# Substitutions in a minibinder against TssE

The target was the type VI secretion system baseplate subunit TssE from the Bacteroidota/Chlorobiota group.

Target sequence: MQASLYDVLSGRFADGRRVDEIHEAYHRVPSILSNLERLFNTRRGSIEHLPDYGLPDITEIYRDIPDSVEKLREALLKAVQRYEPRLRRIRIKAQPIDPYAMRLEFLLSAELVDRTPVRFQTTFSSIEAAHVTPYTRQD

Starting binder sequence: SIMLELALEALEVLALKLNGKIDSEEYSKKSQKVQKKLKDAGIDSEEDLIKLIQEAYKISKQDPSYSEDVKGVAEVIMMMI

Co-folded model of the target and the binder:
Amino acid sequence: MQASLYDVLSGRFADGRRVDEIHEAYHRVPSILSNLERLFNTRRGSIEHLPDYGLPDITEIYRDIPDSVEKLREALLKAVQRYEPRLRRIRIKAQPIDPYAMRLEFLLSAELVDRTPVRFQTTFSSIEAAHVTPYTRQD
Amino acid sequence: SIMLELALEALEVLALKLNGKIDSEEYSKKSQKVQKKLKDAGIDSEEDLIKLIQEAYKISKQDPSYSEDVKGVAEVIMMMI
Repeated sequence: MQASLYDVLSGRFADGRRVDEIHEAYHRVPSILSNLERLFNTRRGSIEHLPDYGLPDITEIYRDIPDSVEKLREALLKAVQRYEPRLRRIRIKAQPIDPYAMRLEFLLSAELVDRTPVRFQTTFSSIEAAHVTPYTRQD
Repeated sequence: SIMLELALEALEVLALKLNGKIDSEEYSKKSQKVQKKLKDAGIDSEEDLIKLIQEAYKISKQDPSYSEDVKGVAEVIMMMI
């Protein structure tokens, strides 16, 4: 039986199994986040020995919204699959575009190598660096 | 608030375990004490506790006085839920 988050944090089912799942994410996720932010903020072609490392020019993506959103989603998926081997079973979903914020947001769902589920949110804008953060559902 | 402080205490106990500062026996004892405090305060559902952890996470990103270990634990939990 898998303990709930409440049981782990409150000690109700302190068998250690849920703590072990959190342990792997706790020690891996910071470096994964750092790698993803670097990957998503590198222009494809800028690294000589890794010509496919990075993403297409985000300025060009913004010129063709909404048609270009799928192109960016596919580019994100390919980049993560190739350059972040600690993530498996990667799925990327574009979020609805807020016409007033002019931001592109993507939910990245994946598993660590031990099958621990993790979710990240990636936010792009035309003028700022891409950010990769934990996924939080809006209230 | 007292409820937020209890959620932060729970995160701190978990952070001690995750960073190898207490063993499983110590973790069980400490977490049981926090569970009692949460239950006595009326926080006895996962939904209530998750809301408090969400609040702790938001505040910890804005306030540099919060422990980096607690921030890290809260961040991981937010990714997993």

All structures and outcomes were computed rather than measured, with each effect inferred by comparing predicted complexes.

1. Changing the starting binder from L to F at position 49 and M to W at position 78 decreased predicted affinity. In helix 3, F49 lay against target S4 and L5 instead of Y6 and L9, while in helix 4, W78 met target P134 instead of T136. The bulkier rings may have fitted less well, and the starting design remained the current lead.

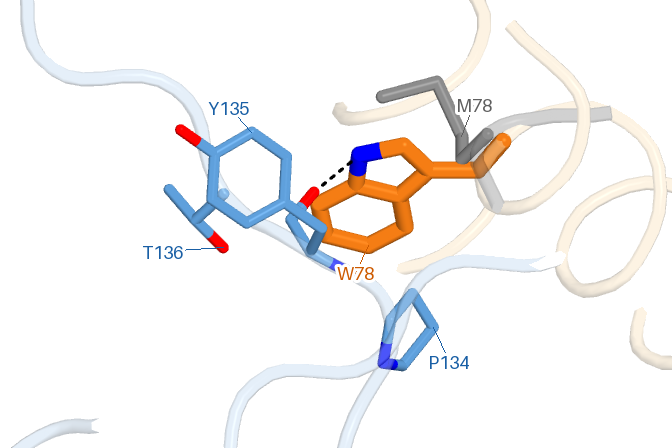
M to W at position 78 near target P134, Y135 and T136, with the old side chain gray, the new one orange and target residues blue. In every panel, a dashed line is a polar contact in that particular model; the discussion ignores those that don't recur across predictions.

2. With I to F at position 77 and I to L at position 81, the modelled interaction got weaker. The binder's terminal residue kept its backbone hydrogen bond to target R119, but F77 in helix 4 touched target L5 without reaching L9. A rigid ring may suit these leucines less well than a branched aliphatic chain.

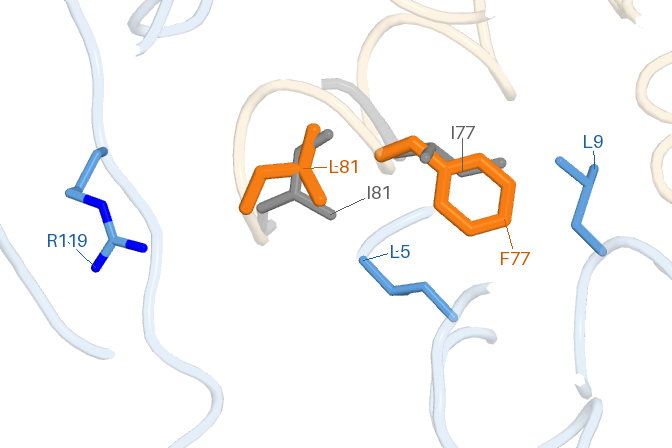
I to F at position 77 and I to L at position 81, with target L5, L9 and R119.

3. Substituting N to L at position 19 and V to A at position 73 sharply decreased predicted affinity. Both original residues had rested against target Y26, with binder N19 in helix 1 also hydrogen bonding to it. Leucine cannot form that bond and alanine offers less surface, but the variant could not be placed reliably on the target.

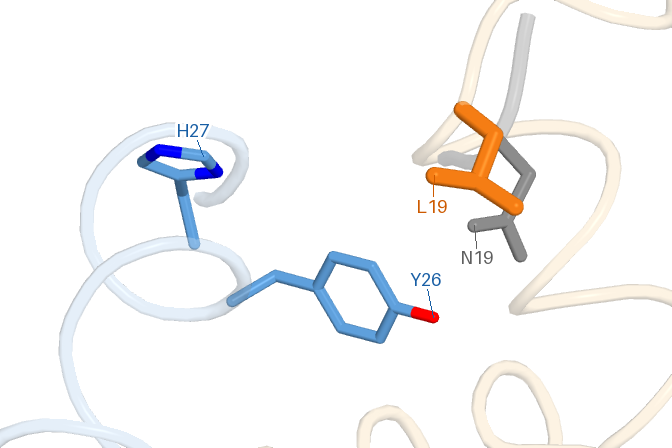
N to L at position 19, beside target Y26 and H27.

4. The variant with L to I at position 18 and S to V at position 31 had a weaker modelled interaction. Binder V31 met target G11, and I18 still contacted target I22, H23 and Y26. However, the backbone hydrogen bond to target H27 disappeared, as did binder N19's contacts with target Y26. Branching close to the backbone may have disturbed this end of helix 1.

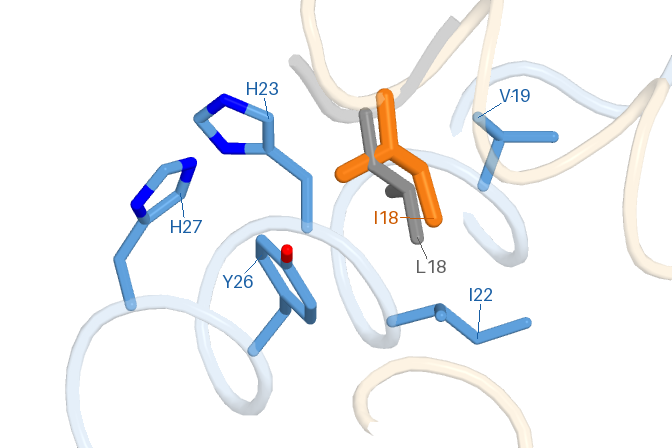
L to I at position 18, among target I22, H23, Y26 and H27.

5. Combining A to W at position 10 with L to M at position 14 left predicted affinity about the same. In helix 1, W10 leaned on target L9, while M14 exchanged target L9 and I22 for V19. Binder K17 gained a salt bridge to target D20, but binder Y27 lost its hydrogen bond to target V8. Gains and losses may have cancelled, and neither substitution was kept.

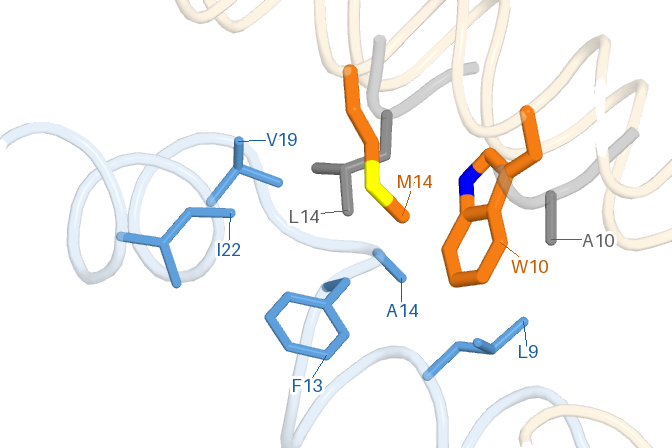
A to W at position 10 and L to M at position 14, with target L9, V19 and I22.

6. After Y to L at position 27 and M to Q at position 80, predicted affinity decreased, and the binder's placement became uncertain. Binder Y27 had contacted target V19 and hydrogen bonded to the V8 backbone, while binder M80 had covered target E21 and I22. Either removing the tyrosine or making position 80 polar could have been responsible.

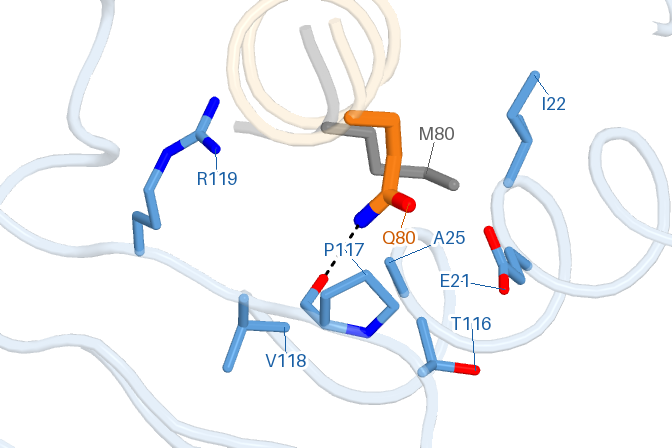
M to Q at position 80, near target E21, I22 and A25.

7. Introducing L to W at position 49 and V to S at position 76 weakened the modelled interaction. Binder W49 added target L5 to its contacts with Y6 and L9, and S76 gained a hydrogen bond to the target Y26 backbone, while binder E46 lost target L5. The additions may not have repaid the cost of accommodating a large ring or burying a hydroxyl.

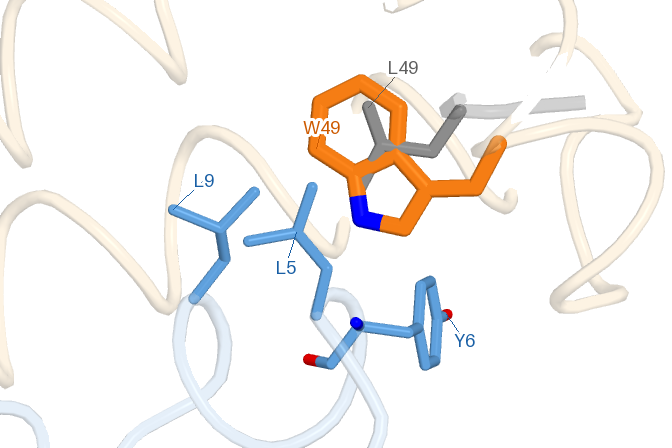
L to W at position 49, with target L5, Y6 and L9.

8. On its own, N to I at position 19 made the modelled interaction much weaker, leaving no dependable binding arrangement. Isoleucine lacks the amide through which binder N19 could hydrogen bond to target Y26. Together with variant 3, this suggested that hydrophobic surface could not replace that polar contact.

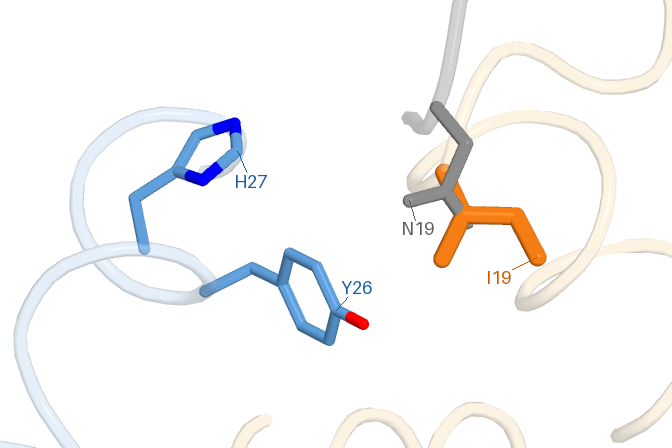
N to I at position 19, beside target Y26 and H27.

9. Pairing L to N at position 18 with E to R at position 46 greatly decreased predicted affinity. Binder L18 had sat against target I22, H23 and Y26, and binder E46 had hydrogen bonded to target S4 and the L5 backbone. Lost hydrophobic surface or the reversed charge might explain the result, but the complex was too uncertain to interpret.

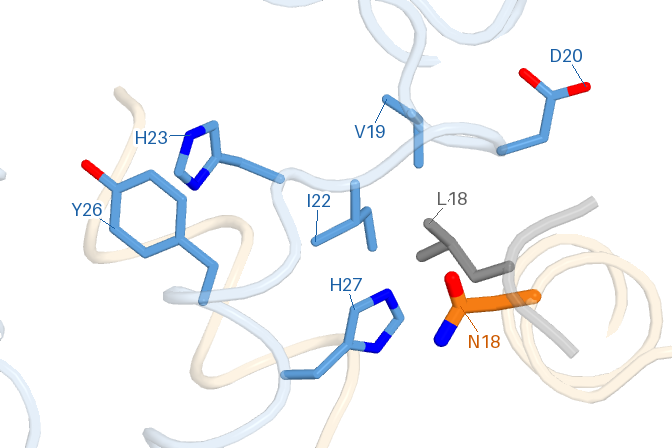
L to N at position 18, among target I22, H23, Y26 and H27.

10. With L to Q at position 18 and Q to F at position 32, predicted affinity decreased. Binder Q18 kept the leucine's contacts and added hydrogen bonds to target H23, while position 32 only grazed target S10 before and after. The contacts did not explain the decline, although removing water from a glutamine amide can be costly.

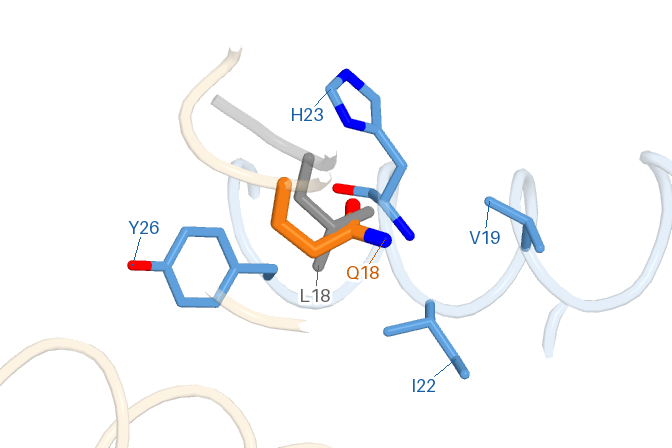
L to Q at position 18, with target I22, H23 and Y26.

11. Substituting L to T at position 38 and I to V at position 43 left the modelled interaction essentially unchanged. The binder shifted, bringing T38 in helix 2 against target L9. Its loop residue 43 lost a backbone hydrogen bond to target Y6, and binder E46 lost target L5, suggesting that these contacts were replaceable. The starting design remained the current lead.

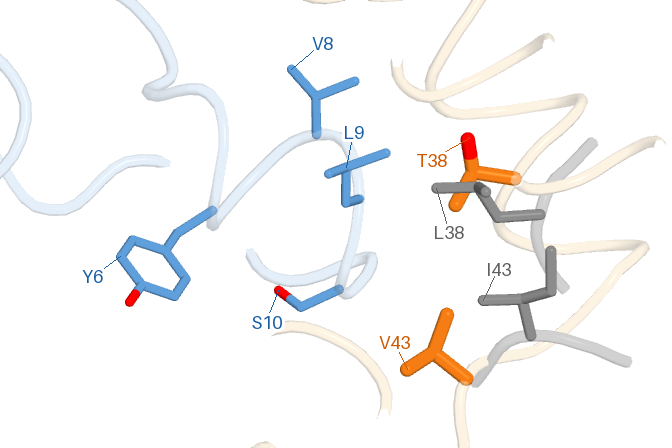
L to T at position 38 and I to V at position 43, near target Y6 and L9.

12. Changing K to L at position 17 increased predicted affinity, and this variant became the current lead. Both side chains in helix 1 only brushed target V19, so direct contacts offered no explanation. An uncharged, helix-favoring residue may simply have suited the edge of this hydrophobic patch.

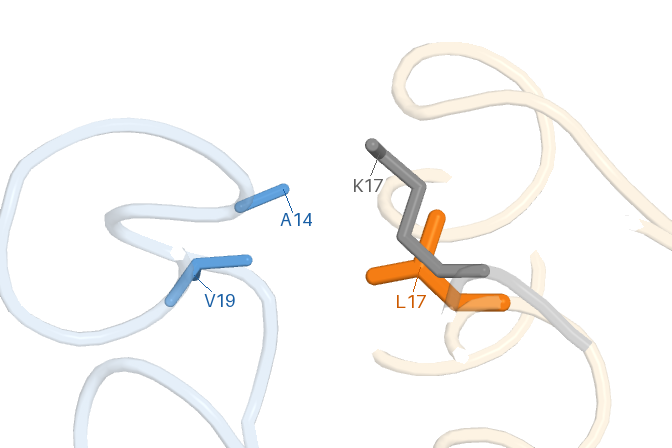
K to L at position 17, near target A14 and V19.

13. Adding V to L at position 76 and M to Q at position 80 to the current lead greatly weakened the modelled interaction, and no reliable complex emerged. Binder V76 had contacted target A25 and Y26, and binder M80 target E21, I22 and A25. Leucine may have crowded the target helix. Q80 had also appeared in variant 6, but neither variant isolated its effect.

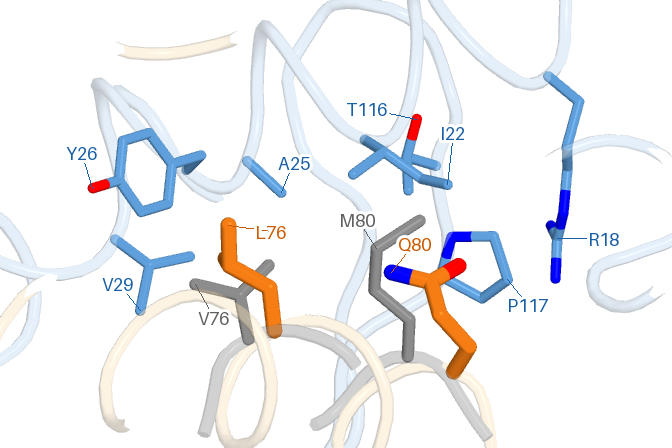
V to L at position 76 and M to Q at position 80, superimposed on the earlier design's pose, with target I22, A25 and Y26.

14. With S to A at position 31 and Q to G at position 35, the modelled interaction got stronger. Both helix 2 positions gave up close contact with target S10, and the hydrogen bond to the target G11 backbone passed from binder S31 to Q32. Binder A10 gained target L9, and E46 bonded to the target Y6 backbone. Smaller residues may have let the helix settle more comfortably, and both were carried forward.

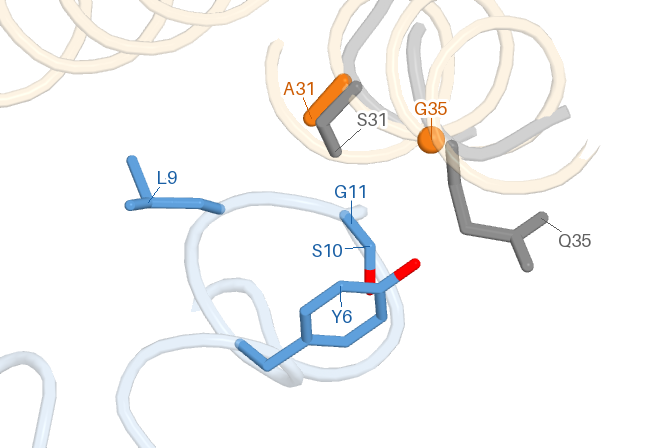
S to A at position 31 and Q to G at position 35, with target Y6, L9, S10 and G11.

15. Combining I to L at position 77 with M to A at position 79 increased predicted affinity. Binder L77 reached target I22 as well as L5. A79 gave up target V29 and L33 but retained F120, P134 and the backbone hydrogen bond with R119. Binder E75 and V76 picked up target L33 and P30, respectively, suggesting a closer fit for helix 4. Both substitutions joined the current lead.

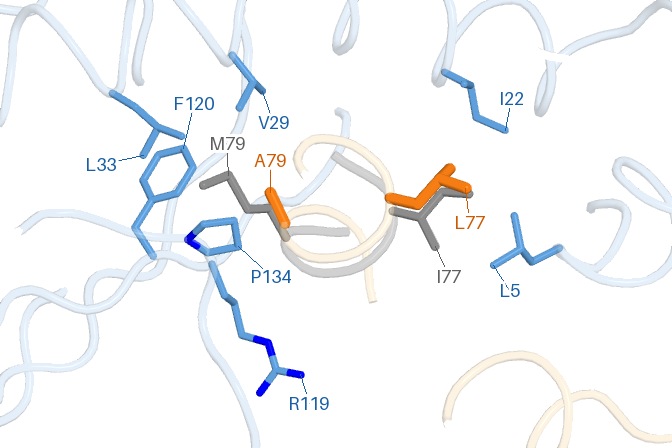
I to L at position 77 and M to A at position 79, with target L5, I22, F120 and P134.

16. The single substitution Y to I at position 27 caused a large decrease in predicted affinity. In helix 2, I27 touched target F13 but could not hydrogen bond to the V8 backbone. Binder L18 and E46 also lost their bonds to target H27 and L5. Since variant 5 had tolerated losing the V8 bond, the tyrosine's size and shape probably mattered too.

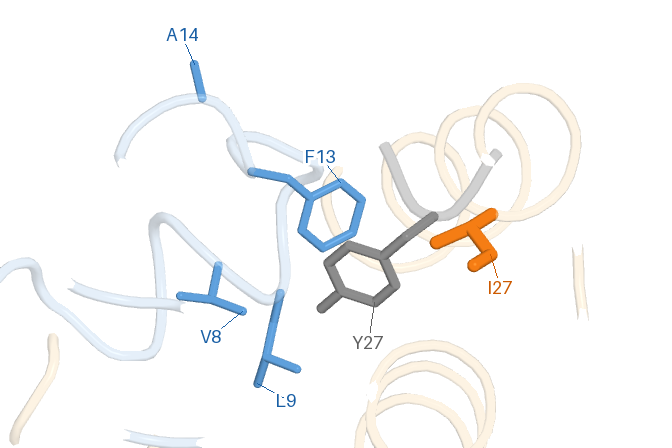
Y to I at position 27, near target V8, L9 and F13.

17. The variant carrying N to K at position 19 and S to G at position 45 had a weaker modelled interaction. Binder loop position 45 stayed marginal to the interface, whereas K19 lost the hydrogen bond and close contact with target Y26. The bond from binder L18 to target H27 also disappeared, again suggesting that asparagine helped seat this end of helix 1.

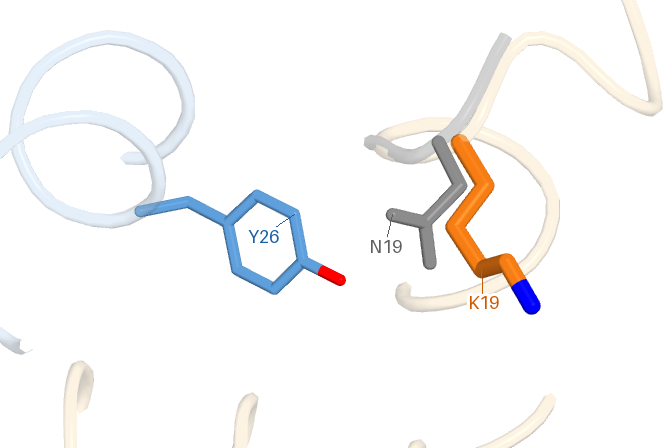
N to K at position 19, beside target Y26.

18. After A to I at position 31 and S to F at position 45, predicted affinity decreased steeply. Binder I31 pressed against target Y6 and L9, while F45 found no consistent partner. The binder moved, and its A10 and L14 lost target L9. As with valine in variant 4, a branched residue at position 31 may have been too bulky, although neither was tested alone.

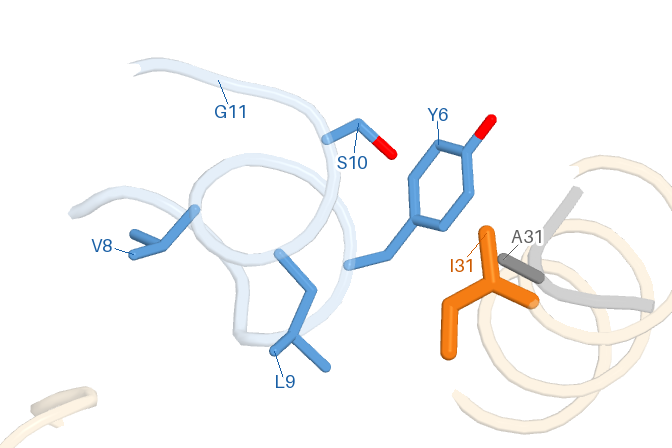
A to I at position 31, with target Y6, L9, S10 and G11.

19. Substituting I to A at position 43 and A to S at position 79 weakened the modelled interaction. Binder A43 lost the backbone hydrogen bond to target Y6, and S79 kept target R119 and F120 but lost P134. Variant 11 had tolerated losing the Y6 bond, so a hydroxyl in nonpolar surroundings was a plausible, though unproven, cause.

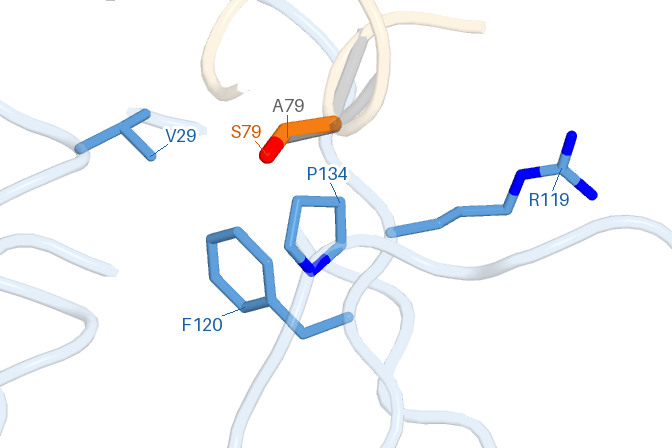
A to S at position 79, near target R119, F120 and P134.

The best design was variant 15, whose predicted affinity was far higher than that of the starting binder. It carried K to L at position 17, S to A at position 31, Q to G at position 35, I to L at position 77 and M to A at position 79.

Final binder sequence: SIMLELALEALEVLALLLNGKIDSEEYSKKAQKVGKKLKDAGIDSEEDLIKLIQEAYKISKQDPSYSEDVKGVAEVLMAMI

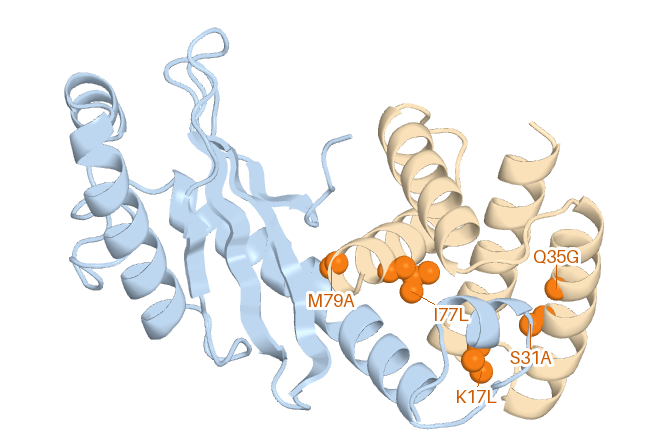
The final complex, with the target pale blue, the binder pale orange and side chains that differ from the start as orange spheres.

Overall, the predictions favored aliphatic side chains against the target's helices. Binder L14, L49 and L77 covered target L5, Y6, L9 and I22, while binder L18, V76 and M80 lined the target stretch from E21 to P30. The clearest individual preferences were for asparagine at binder position 19, hydrogen bonded to target Y26, tyrosine at position 27 beside target V8, and leucine over lysine at position 17. Paired substitutions supported small residues at binder positions 31 and 35, facing target S10, and L77 together with A79, whose backbone bonded to target R119.

The predictions disfavored replacing binder N19 or Y27. Less certainly, because the substitutions came in pairs, they also disfavored aromatic rings at positions 49 and 77, branched residues at position 31, arginine at position 46, and polar side chains at positions 18, 76, 79 and 80, even where these added hydrogen bonds.